Notebook: nanobody variants against a STAS domain-containing protein from Marinobacter

The target was the STAS domain-containing protein from Marinobacter, and the binder was a nanobody, a single antibody domain.

Target sequence: MDGYGQGTGSGQEGGSVVTGQAQAQAVNAAGDSLPTFQLAPELLDRDVLALRKLGEGFLAEQGGSACRMDLAGIDRASSVLVSLMLCWKRQAEKQGAALEFTGVSDRLVDLARMGSVADYLGLVG

Starting nanobody, numbered sequentially from its first residue: QVQLQESGGGLVQAGGSLRLSCAASGSISSSNLVGWYRQAPGKQREFVAISYSSLTYDAGSVKGRFTISRDNAKNTVYLQMNSLEPEDTAVYYCNVYRSGKSYWGQGTQVTVSA

Predicted complex (target, then binder):
Amino acid sequence: MDGYGQGTGSGQEGGSVVTGQAQAQAVNAAGDSLPTFQLAPELLDRDVLALRKLGEGFLAEQGGSACRMDLAGIDRASSVLVSLMLCWKRQAEKQGAALEFTGVSDRLVDLARMGSVADYLGLVG
Amino acid sequence: QVQLQESGGGLVQAGGSLRLSCAASGSISSSNLVGWYRQAPGKQREFVAISYSSLTYDAGSVKGRFTISRDNAKNTVYLQMNSLEPEDTAVYYCNVYRSGKSYWGQGTQVTVSA
Repeated sequence: MDGYGQGTGSGQEGGSVVTGQAQAQAVNAAGDSLPTFQLAPELLDRDVLALRKLGEGFLAEQGGSACRMDLAGIDRASSVLVSLMLCWKRQAEKQGAALEFTGVSDRLVDLARMGSVADYLGLVG
Repeated sequence: QVQLQESGGGLVQAGGSLRLSCAASGSISSSNLVGWYRQAPGKQREFVAISYSSLTYDAGSVKGRFTISRDNAKNTVYLQMNSLEPEDTAVYYCNVYRSGKSYWGQGTQVTVSA
């Protein structure tokens, strides 16, 4: 659904941001409308390579745009999952994209802290 | 809630083809993960193919013989299965992952005779 709040041809009058369509691009929808890749637990369990490639493809589609990966459906913590998150974060950085992880369990945050990567992944702590 | 109903299964000889369909009761968007899984008797359910946005991936076990596609306007997901082998015999399940939840159909039986 196209949310209210998109730039309806108003900010083009030369604000401090030279996007012409900053609101049409970034805020044309609600803030919760950021592109979001949802990690399916079934794929993590059955084919980690496919999951990795899908996340990489998702990021490639975003270019430099902000985006999210949502782990709300993931009930477990593992070093494989932390490794996937690291790979995706590094790719987002190369593209200049802001990548946010959401729905991250306390156990996964703890595992990332044990590996000294929680701050890099943007996890609380 | 999304309800899924698979169809198109049946008995086919090795080397043959089948096309499975999965009708969804709710809207499917390009941001939903849609996929096919299968389960042979006595085995765990295994990944077959998945689609997200313009991306698709097939499991190594199907070696590019199967193609997932979707028609979001019709809320339908397809699996084209070519060069079928007896080892492909299984119940095939459609899956949609959306908003943190997995939705599954009841499955359709595919039987490949030698």

The structures and the outcomes below were all computed, none measured; the effects on binding are best read as reasonable guesses by a structure prediction model.

Step 1 was S53E, in CDR2 of the starting design, which served as the first reference. Were this substitution made, recognition of the target was predicted to deteriorate greatly. In the reference, the binder's Ser53 formed a hydrogen bond with the target's Glu61. With Glu53 the model gave no dependable placement of the binder, so no new contact could be read. The likely reason is charge: the substitution set a second acid against Glu61, where a small neutral hydroxyl had been accepted. The reference stayed as it was.

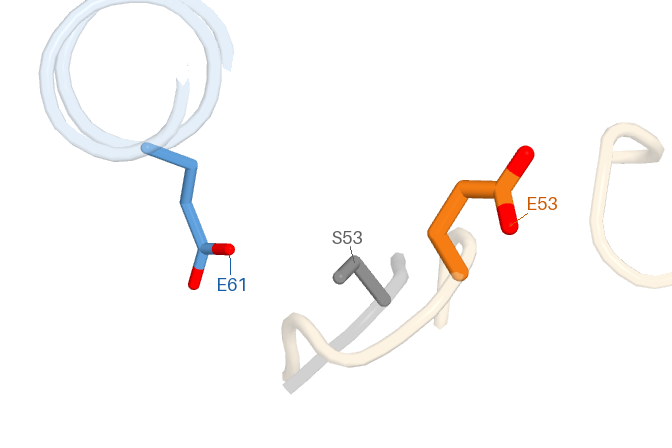
Close-up of S53E, with the old side chain in gray, the new one in orange and the target's Glu61 in blue. The close-ups each come from a single predicted structure, whose polar contacts are dashed; the discussion ignores those that don't recur across predictions.

Step 2 was S53L/Y97H, pairing the same CDR2 position with one in CDR3. It was the S53L/Y97H variant whose binding was assessed here, and that binding was predicted to be far weaker than that of the reference. Ser53 had its hydrogen bond with the target's Glu61. Tyr97 did more: it packed against the target's Gln38, Leu39, Ala40 and Pro41, and its side chain hydrogen-bonded to the backbone of Leu39 and Gly73. The variant's pose was too uncertain to show what replaced these contacts. Leucine cannot hydrogen-bond through its side chain, and histidine is smaller than tyrosine, so either change may have contributed; the pair does not say which mattered more. Neither was kept.

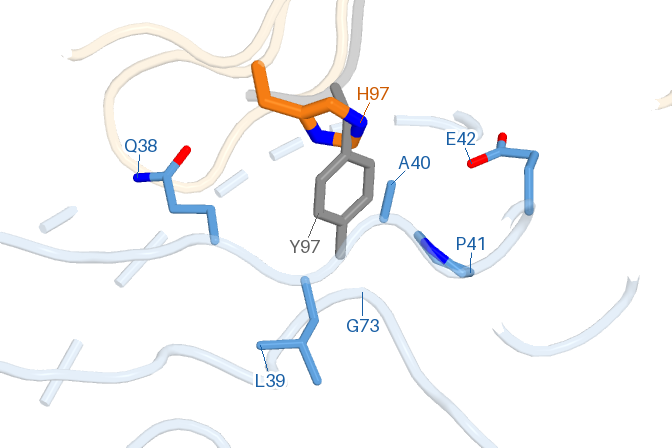
Close-up of the Y97H part of the variant, with the target's Gln38, Leu39, Ala40, Pro41, Glu42 and Gly73.

Step 3 was L33A/S102R, in CDR1 and CDR3. Per the computation, L33A/S102R appeared to compromise binding, by a plain margin. In the reference, Leu33 packed on the target's Phe37, and Ser102 hydrogen-bonded to the target's Glu42. The new contacts could not be read with any confidence. Alanine offers less surface to Phe37, which may have cost something. An arginine facing Glu42 might have been expected to help on charge alone, so the contacts leave its share of the result unexplained. The reference was again unchanged.

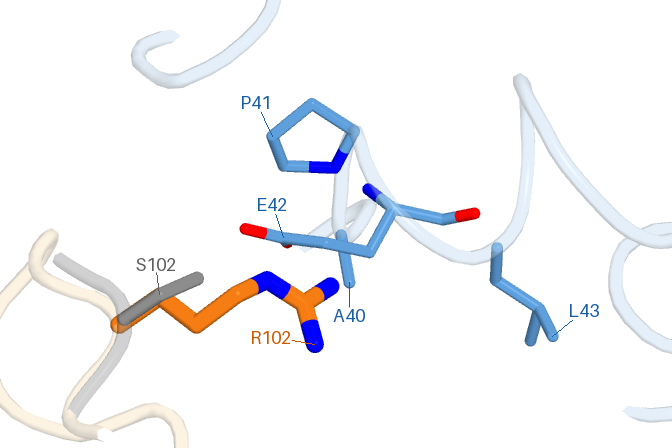
Close-up of S102R, laid onto the earlier design's pose, with the target's Ala40, Pro41, Glu42 and Leu43.

Step 4 was S102P, at the same CDR3 position but alone. With S102P, the predicted association of this binder with the target seemed to deteriorate greatly. The residue replaced was again the serine that hydrogen-bonded to the target's Glu42. Proline has no side-chain group able to make that bond, and it is also more rigid than serine, so the loss probably reflects one or both of these properties. The model did not place the variant reliably enough to tell them apart. Ser102 was retained.

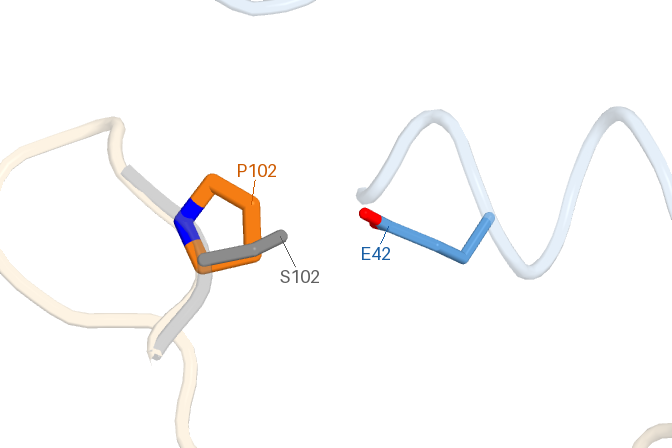
Close-up of S102P, laid onto the earlier design's pose, with the target's Glu42.

Step 5 was S53R, a return to the CDR2 serine beside the target's Glu61. In this binder, S53R was predicted not to alter binding appreciably. Here the contacts were readable: the hydrogen bond from Ser53 gave way to a salt bridge between Arg53 and Glu61, with the arginine also packing against that residue. Positive charge suits an acidic partner, but the new pairing replaced an existing polar contact, which may be why no net gain appeared. With no improvement, the substitution was not carried forward.

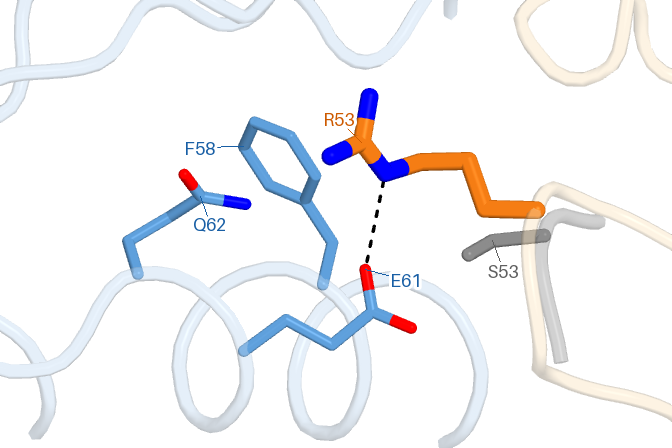
Close-up of S53R, with the target's Phe58, Glu61 and Gln62.

Step 6 was Y57N, near the end of CDR2. The Y57N variant looked like a much worse binder than the reference, as predicted. Tyr57 had packed on the target's Ala50 and Lys53, laying a broad aromatic side chain over a small residue and the carbon chain of a lysine. Asparagine is much shorter and more polar, so it probably could not cover the same surface. No trustworthy pose emerged for the variant, and this explanation rests on the lost side chain rather than on any contact seen for Asn57. Tyr57 stayed.

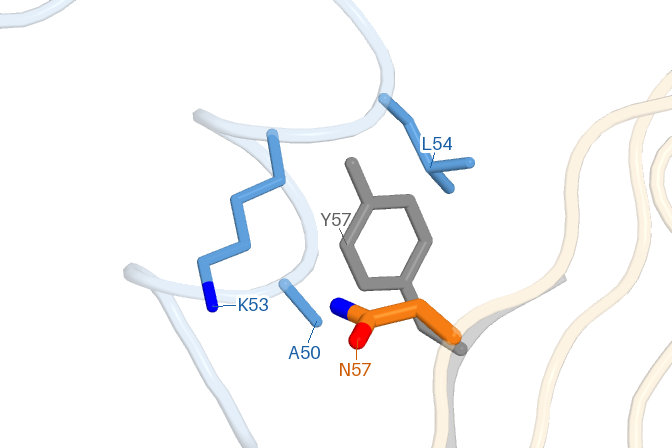
Close-up of Y57N, with the target's Ala50, Lys53 and Leu54.

Step 7 was Y52N, also in CDR2. Should Y52N be made, recognition of the target was predicted to deteriorate greatly. In the reference, Tyr52 packed on two aromatic residues of the target, Phe37 and Phe58. Asparagine is small, polar and not aromatic, and so is a poor substitute against such greasy surfaces; that mismatch is the probable cause. The computed complex was not settled enough to show where Asn52 would lie. The reference kept its tyrosine.

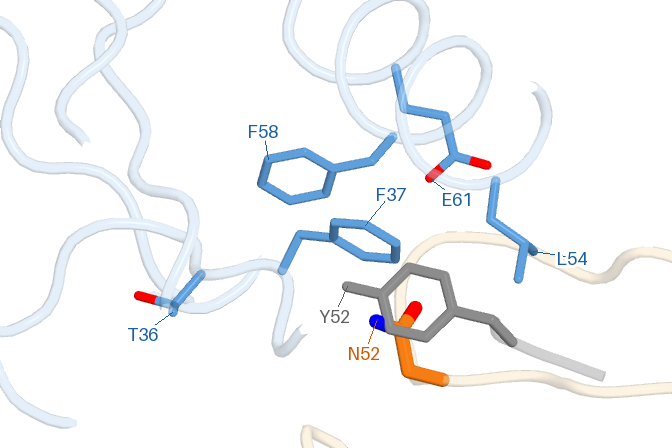
Close-up of Y52N, with the target's Thr36, Phe37, Leu54, Phe58 and Glu61.

Step 8 was L55V, again in CDR2. It was the L55V variant whose binding was assessed here, and that binding was predicted to be far weaker than that of the reference. Leu55 packed on the target's Leu54 and Gly57. Valine is also hydrophobic but a little smaller, so the drop may mean that this contact depends on the reach of leucine. So large an effect from so small a change is not fully accounted for by the contacts, and the variant's own placement was unclear. Leu55 was kept.

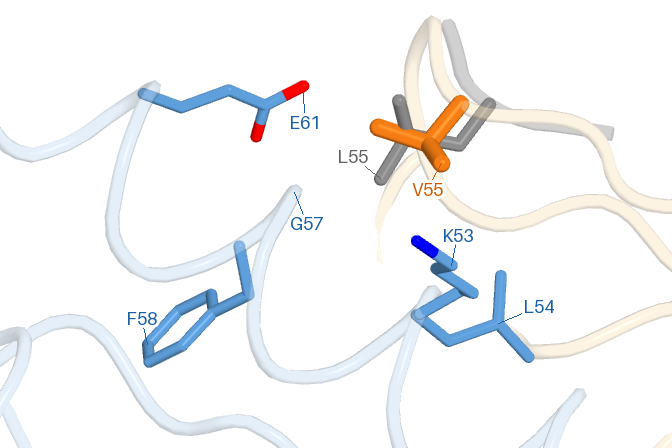
Close-up of L55V, with the target's Lys53, Leu54, Gly57, Phe58 and Glu61.

Step 9 was S54K, at the CDR2 serine next to Ser53. Per the computation, S54K appeared to be neutral. Ser54, like its neighbour, had hydrogen-bonded to the target's Glu61. Lys54 packed against Glu61 instead, and the binder as a whole shifted somewhat on the target. A positive side chain is compatible with an acidic partner, which may have offset the lost hydrogen bond. The substitution was not carried forward.

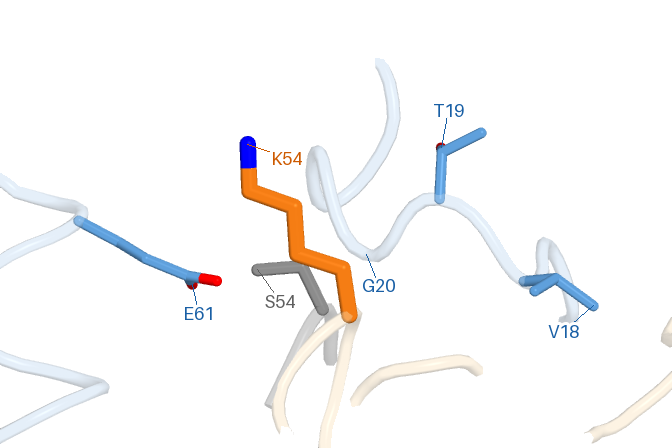
Close-up of S54K, with the old binder laid onto the new pose and the target's Val18, Thr19, Gly20 and Glu61.

Step 10 was L33Q, in CDR1. With L33Q, the predicted association of this binder with the target seemed to improve, and plainly so. Leu33 had packed on the target's Phe37. Gln33 instead made a side-chain hydrogen bond to the backbone of the target's Gln38. The gain may come from satisfying a polar backbone group that leucine could not serve. L33Q was carried forward, and the design containing it became the reference.

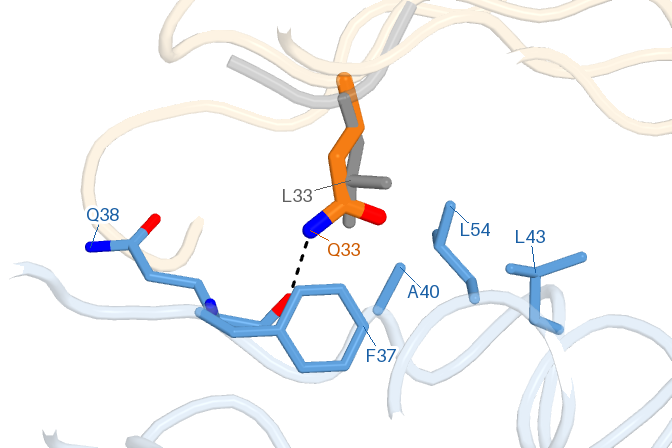
Close-up of L33Q, with the target's Phe37, Gln38, Ala40, Leu43 and Leu54.

Step 11 was S54T, made on the new reference. In this binder, S54T was predicted to reduce binding, by a plain margin. Ser54 had its hydrogen bond with the target's Glu61, whereas Thr54 held no lasting contact with the target. Elsewhere, Gln33 gained packing on Phe37, but Tyr37 lost its packing on Arg46 and Ser102 lost its hydrogen bond to Glu42. Threonine keeps the hydroxyl but adds bulk, and that extra size may be what this spot tolerated poorly. Ser54 remained in the reference.

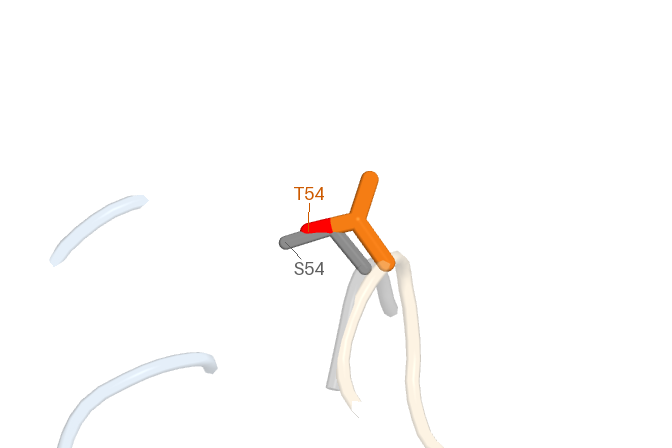
Close-up of S54T, with the old binder laid onto the new pose and no target residue close enough to be drawn.

Step 12 was S54D, at the same position. The S54D variant looked like a worse binder than the reference, by a plain margin in the prediction. The hydrogen bond from Ser54 to the target's Glu61 was reduced to a marginal contact from Asp54, and the pose moved. Two acidic side chains would be expected to repel each other, which fits the weakened contact. The serine was kept once more.

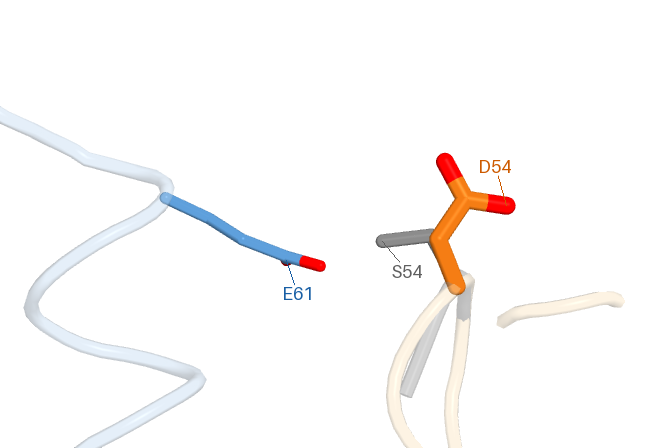
Close-up of S54D, with the target's Glu61.

Step 13 was Y57E/Y97N, joining CDR2 and CDR3. Should Y57E/Y97N be made, recognition of the target was predicted to deteriorate greatly. In the reference, Tyr57 packed on the target's Lys53 and Leu54 and hydrogen-bonded to the backbone of Lys53. Tyr97 packed on Gln38, Leu39, Ala40 and Pro41 and hydrogen-bonded to the backbone of Leu39. Both substitutions removed an aromatic ring, a plausible shared cause, but the model found no firm pose and the two effects cannot be separated. Both tyrosines stayed.

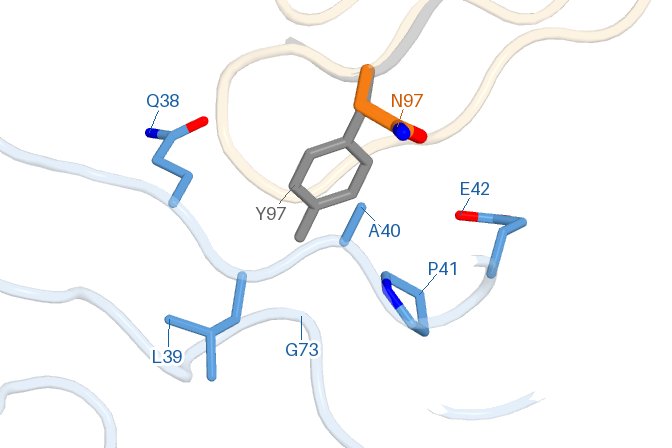
Close-up of the Y97N part of the variant, laid onto the earlier design's pose, with the target's Gln38, Leu39, Ala40, Pro41, Glu42 and Gly73.

Step 14 was S54N/Y57K, both in CDR2. It was the S54N/Y57K variant whose binding was assessed here, and that binding was predicted to be far weaker than that of the reference. At stake were the hydrogen bond from Ser54 to the target's Glu61 and the contacts of Tyr57 with Lys53 and Leu54. Lys57 would bring a positive charge towards the target's own Lys53, so repulsion may have contributed. The role of Asn54 remains open, since the pair was tried together and its pose was unreliable. The reference was unchanged.

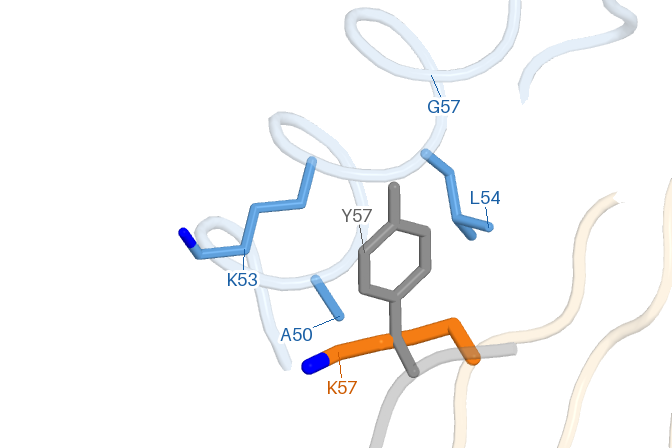
Close-up of the Y57K part of the variant, with the target's Ala50, Lys53, Leu54 and Gly57.

Step 15 was S102G, in CDR3. Per the computation, S102G appeared to compromise binding severely. Gly102 kept no stable contact with the target, in place of the hydrogen bond from Ser102 to Glu42. The pose shifted: the backbone of Arg98 gained a hydrogen bond to Gln38, while Tyr37 lost its packing on Arg46, Leu55 its packing on Leu54, and Tyr97 its bond to the backbone of Leu39. Glycine has no side chain to hold Glu42, which probably began the loss. Ser102 was retained.

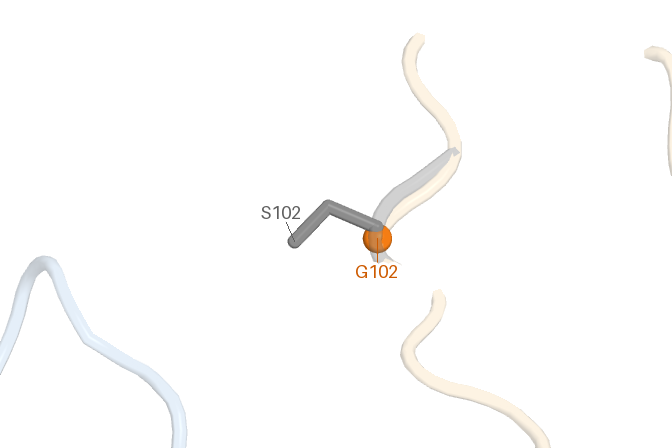
Close-up of S102G, with the old binder laid onto the new pose and no target residue close enough to be drawn.

Step 16 was Y52F/Y57Q, two CDR2 substitutions together. With Y52F/Y57Q, the predicted association of this binder with the target seemed to improve plainly. Phe52 kept the packing of Tyr52 on the target's Phe37, Leu54 and Phe58, but lost a hydrogen bond to the backbone of Thr36. Gln57 kept the packing on Lys53 and Leu54, but lost the bond to the backbone of Lys53. Elsewhere, Gln44 gained a hydrogen bond to Arg46, and Leu55 gained packing on Phe58. Those additions may have outweighed the losses; the share of each substitution is unknown. Both were carried forward into a new reference.

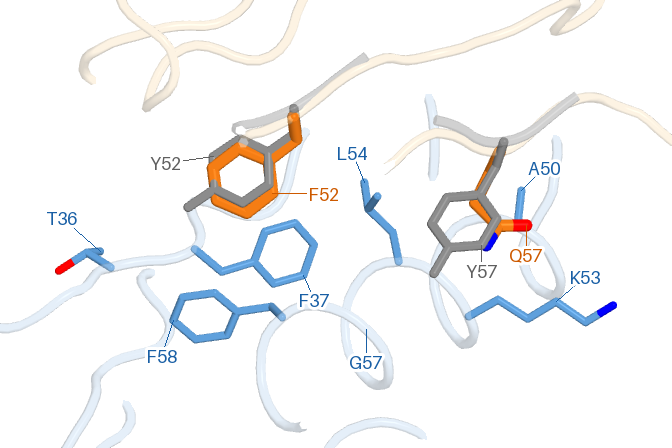
Close-up of Y52F/Y57Q, with the target's Thr36, Phe37, Ala50, Lys53, Leu54, Gly57 and Phe58.

Step 17 was G100N, in CDR3. In this binder, G100N was predicted to boost binding, again plainly. Gly100 had made only slight contact with the target's Gln38. Asn100 formed a backbone hydrogen bond to Gln38, a further hydrogen bond to Asp70, and packing against Ala72 and Gly73. The likely advantage is a polar side chain where glycine had none. G100N was carried forward.

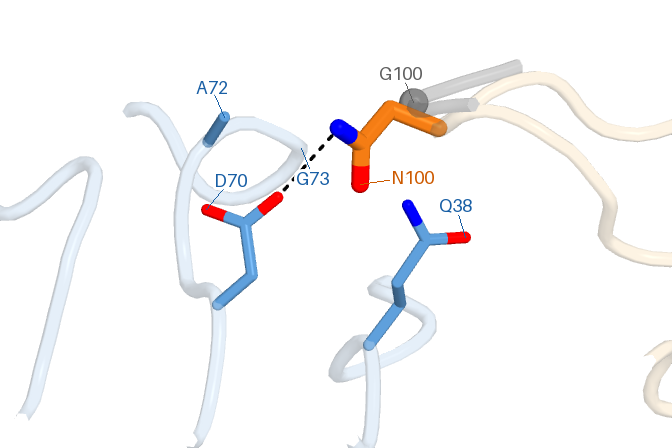
Close-up of G100N, with the target's Gln38, Asp70, Ala72 and Gly73.

The best design overall was therefore the one carrying L33Q, Y52F, Y57Q and G100N, predicted to bind far better than the starting nanobody.

Final nanobody: QVQLQESGGGLVQAGGSLRLSCAASGSISSSNQVGWYRQAPGKQREFVAISFSSLTQDAGSVKGRFTISRDNAKNTVYLQMNSLEPEDTAVYYCNVYRSNKSYWGQGTQVTVSA

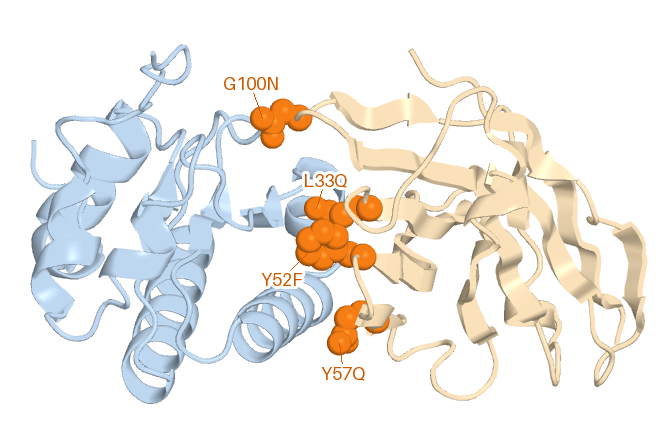
The whole final complex, with the target in pale blue, the binder in pale orange and the side chains that differ from the start as orange spheres.

Taken together, the predictions favored a binder that meets this target with a greasy, partly aromatic CDR2 and a polar rim. Position 52 should carry an aromatic side chain against the target's Phe37 and Phe58: tyrosine and phenylalanine both served, asparagine did not. Position 55 should stay leucine, since even valine was costly. Position 57 needs reach over Lys53 and Leu54. Tyrosine did this, and so did glutamine alongside Y52F; asparagine failed alone, while glutamate and lysine failed only in pairs.

Around the target's Glu61, positions 53 and 54 favored small hydroxyls or a positive charge. Serine worked at both, with arginine at 53 and lysine at 54 about equal to it. Acids should be avoided there, and threonine at 54 was also unfavorable. Leucine at 53 and asparagine at 54 were tried only in failing pairs, so they remain doubtful rather than excluded.

At position 33, glutamine reaching the backbone of Gln38 was preferred to leucine. At position 100, asparagine was preferred to glycine, with Asp70 within its reach. Position 102 should remain serine, facing Glu42: proline and glycine were both very costly, and arginine was unfavorable in company with L33A. Tyrosine is the safest choice at 97, although histidine and asparagine were tested there only with other changes. The framework residues Tyr37, Phe47 and Trp104 also touched the target in the final model, but none was varied, so keeping them is a caution rather than a tested lesson.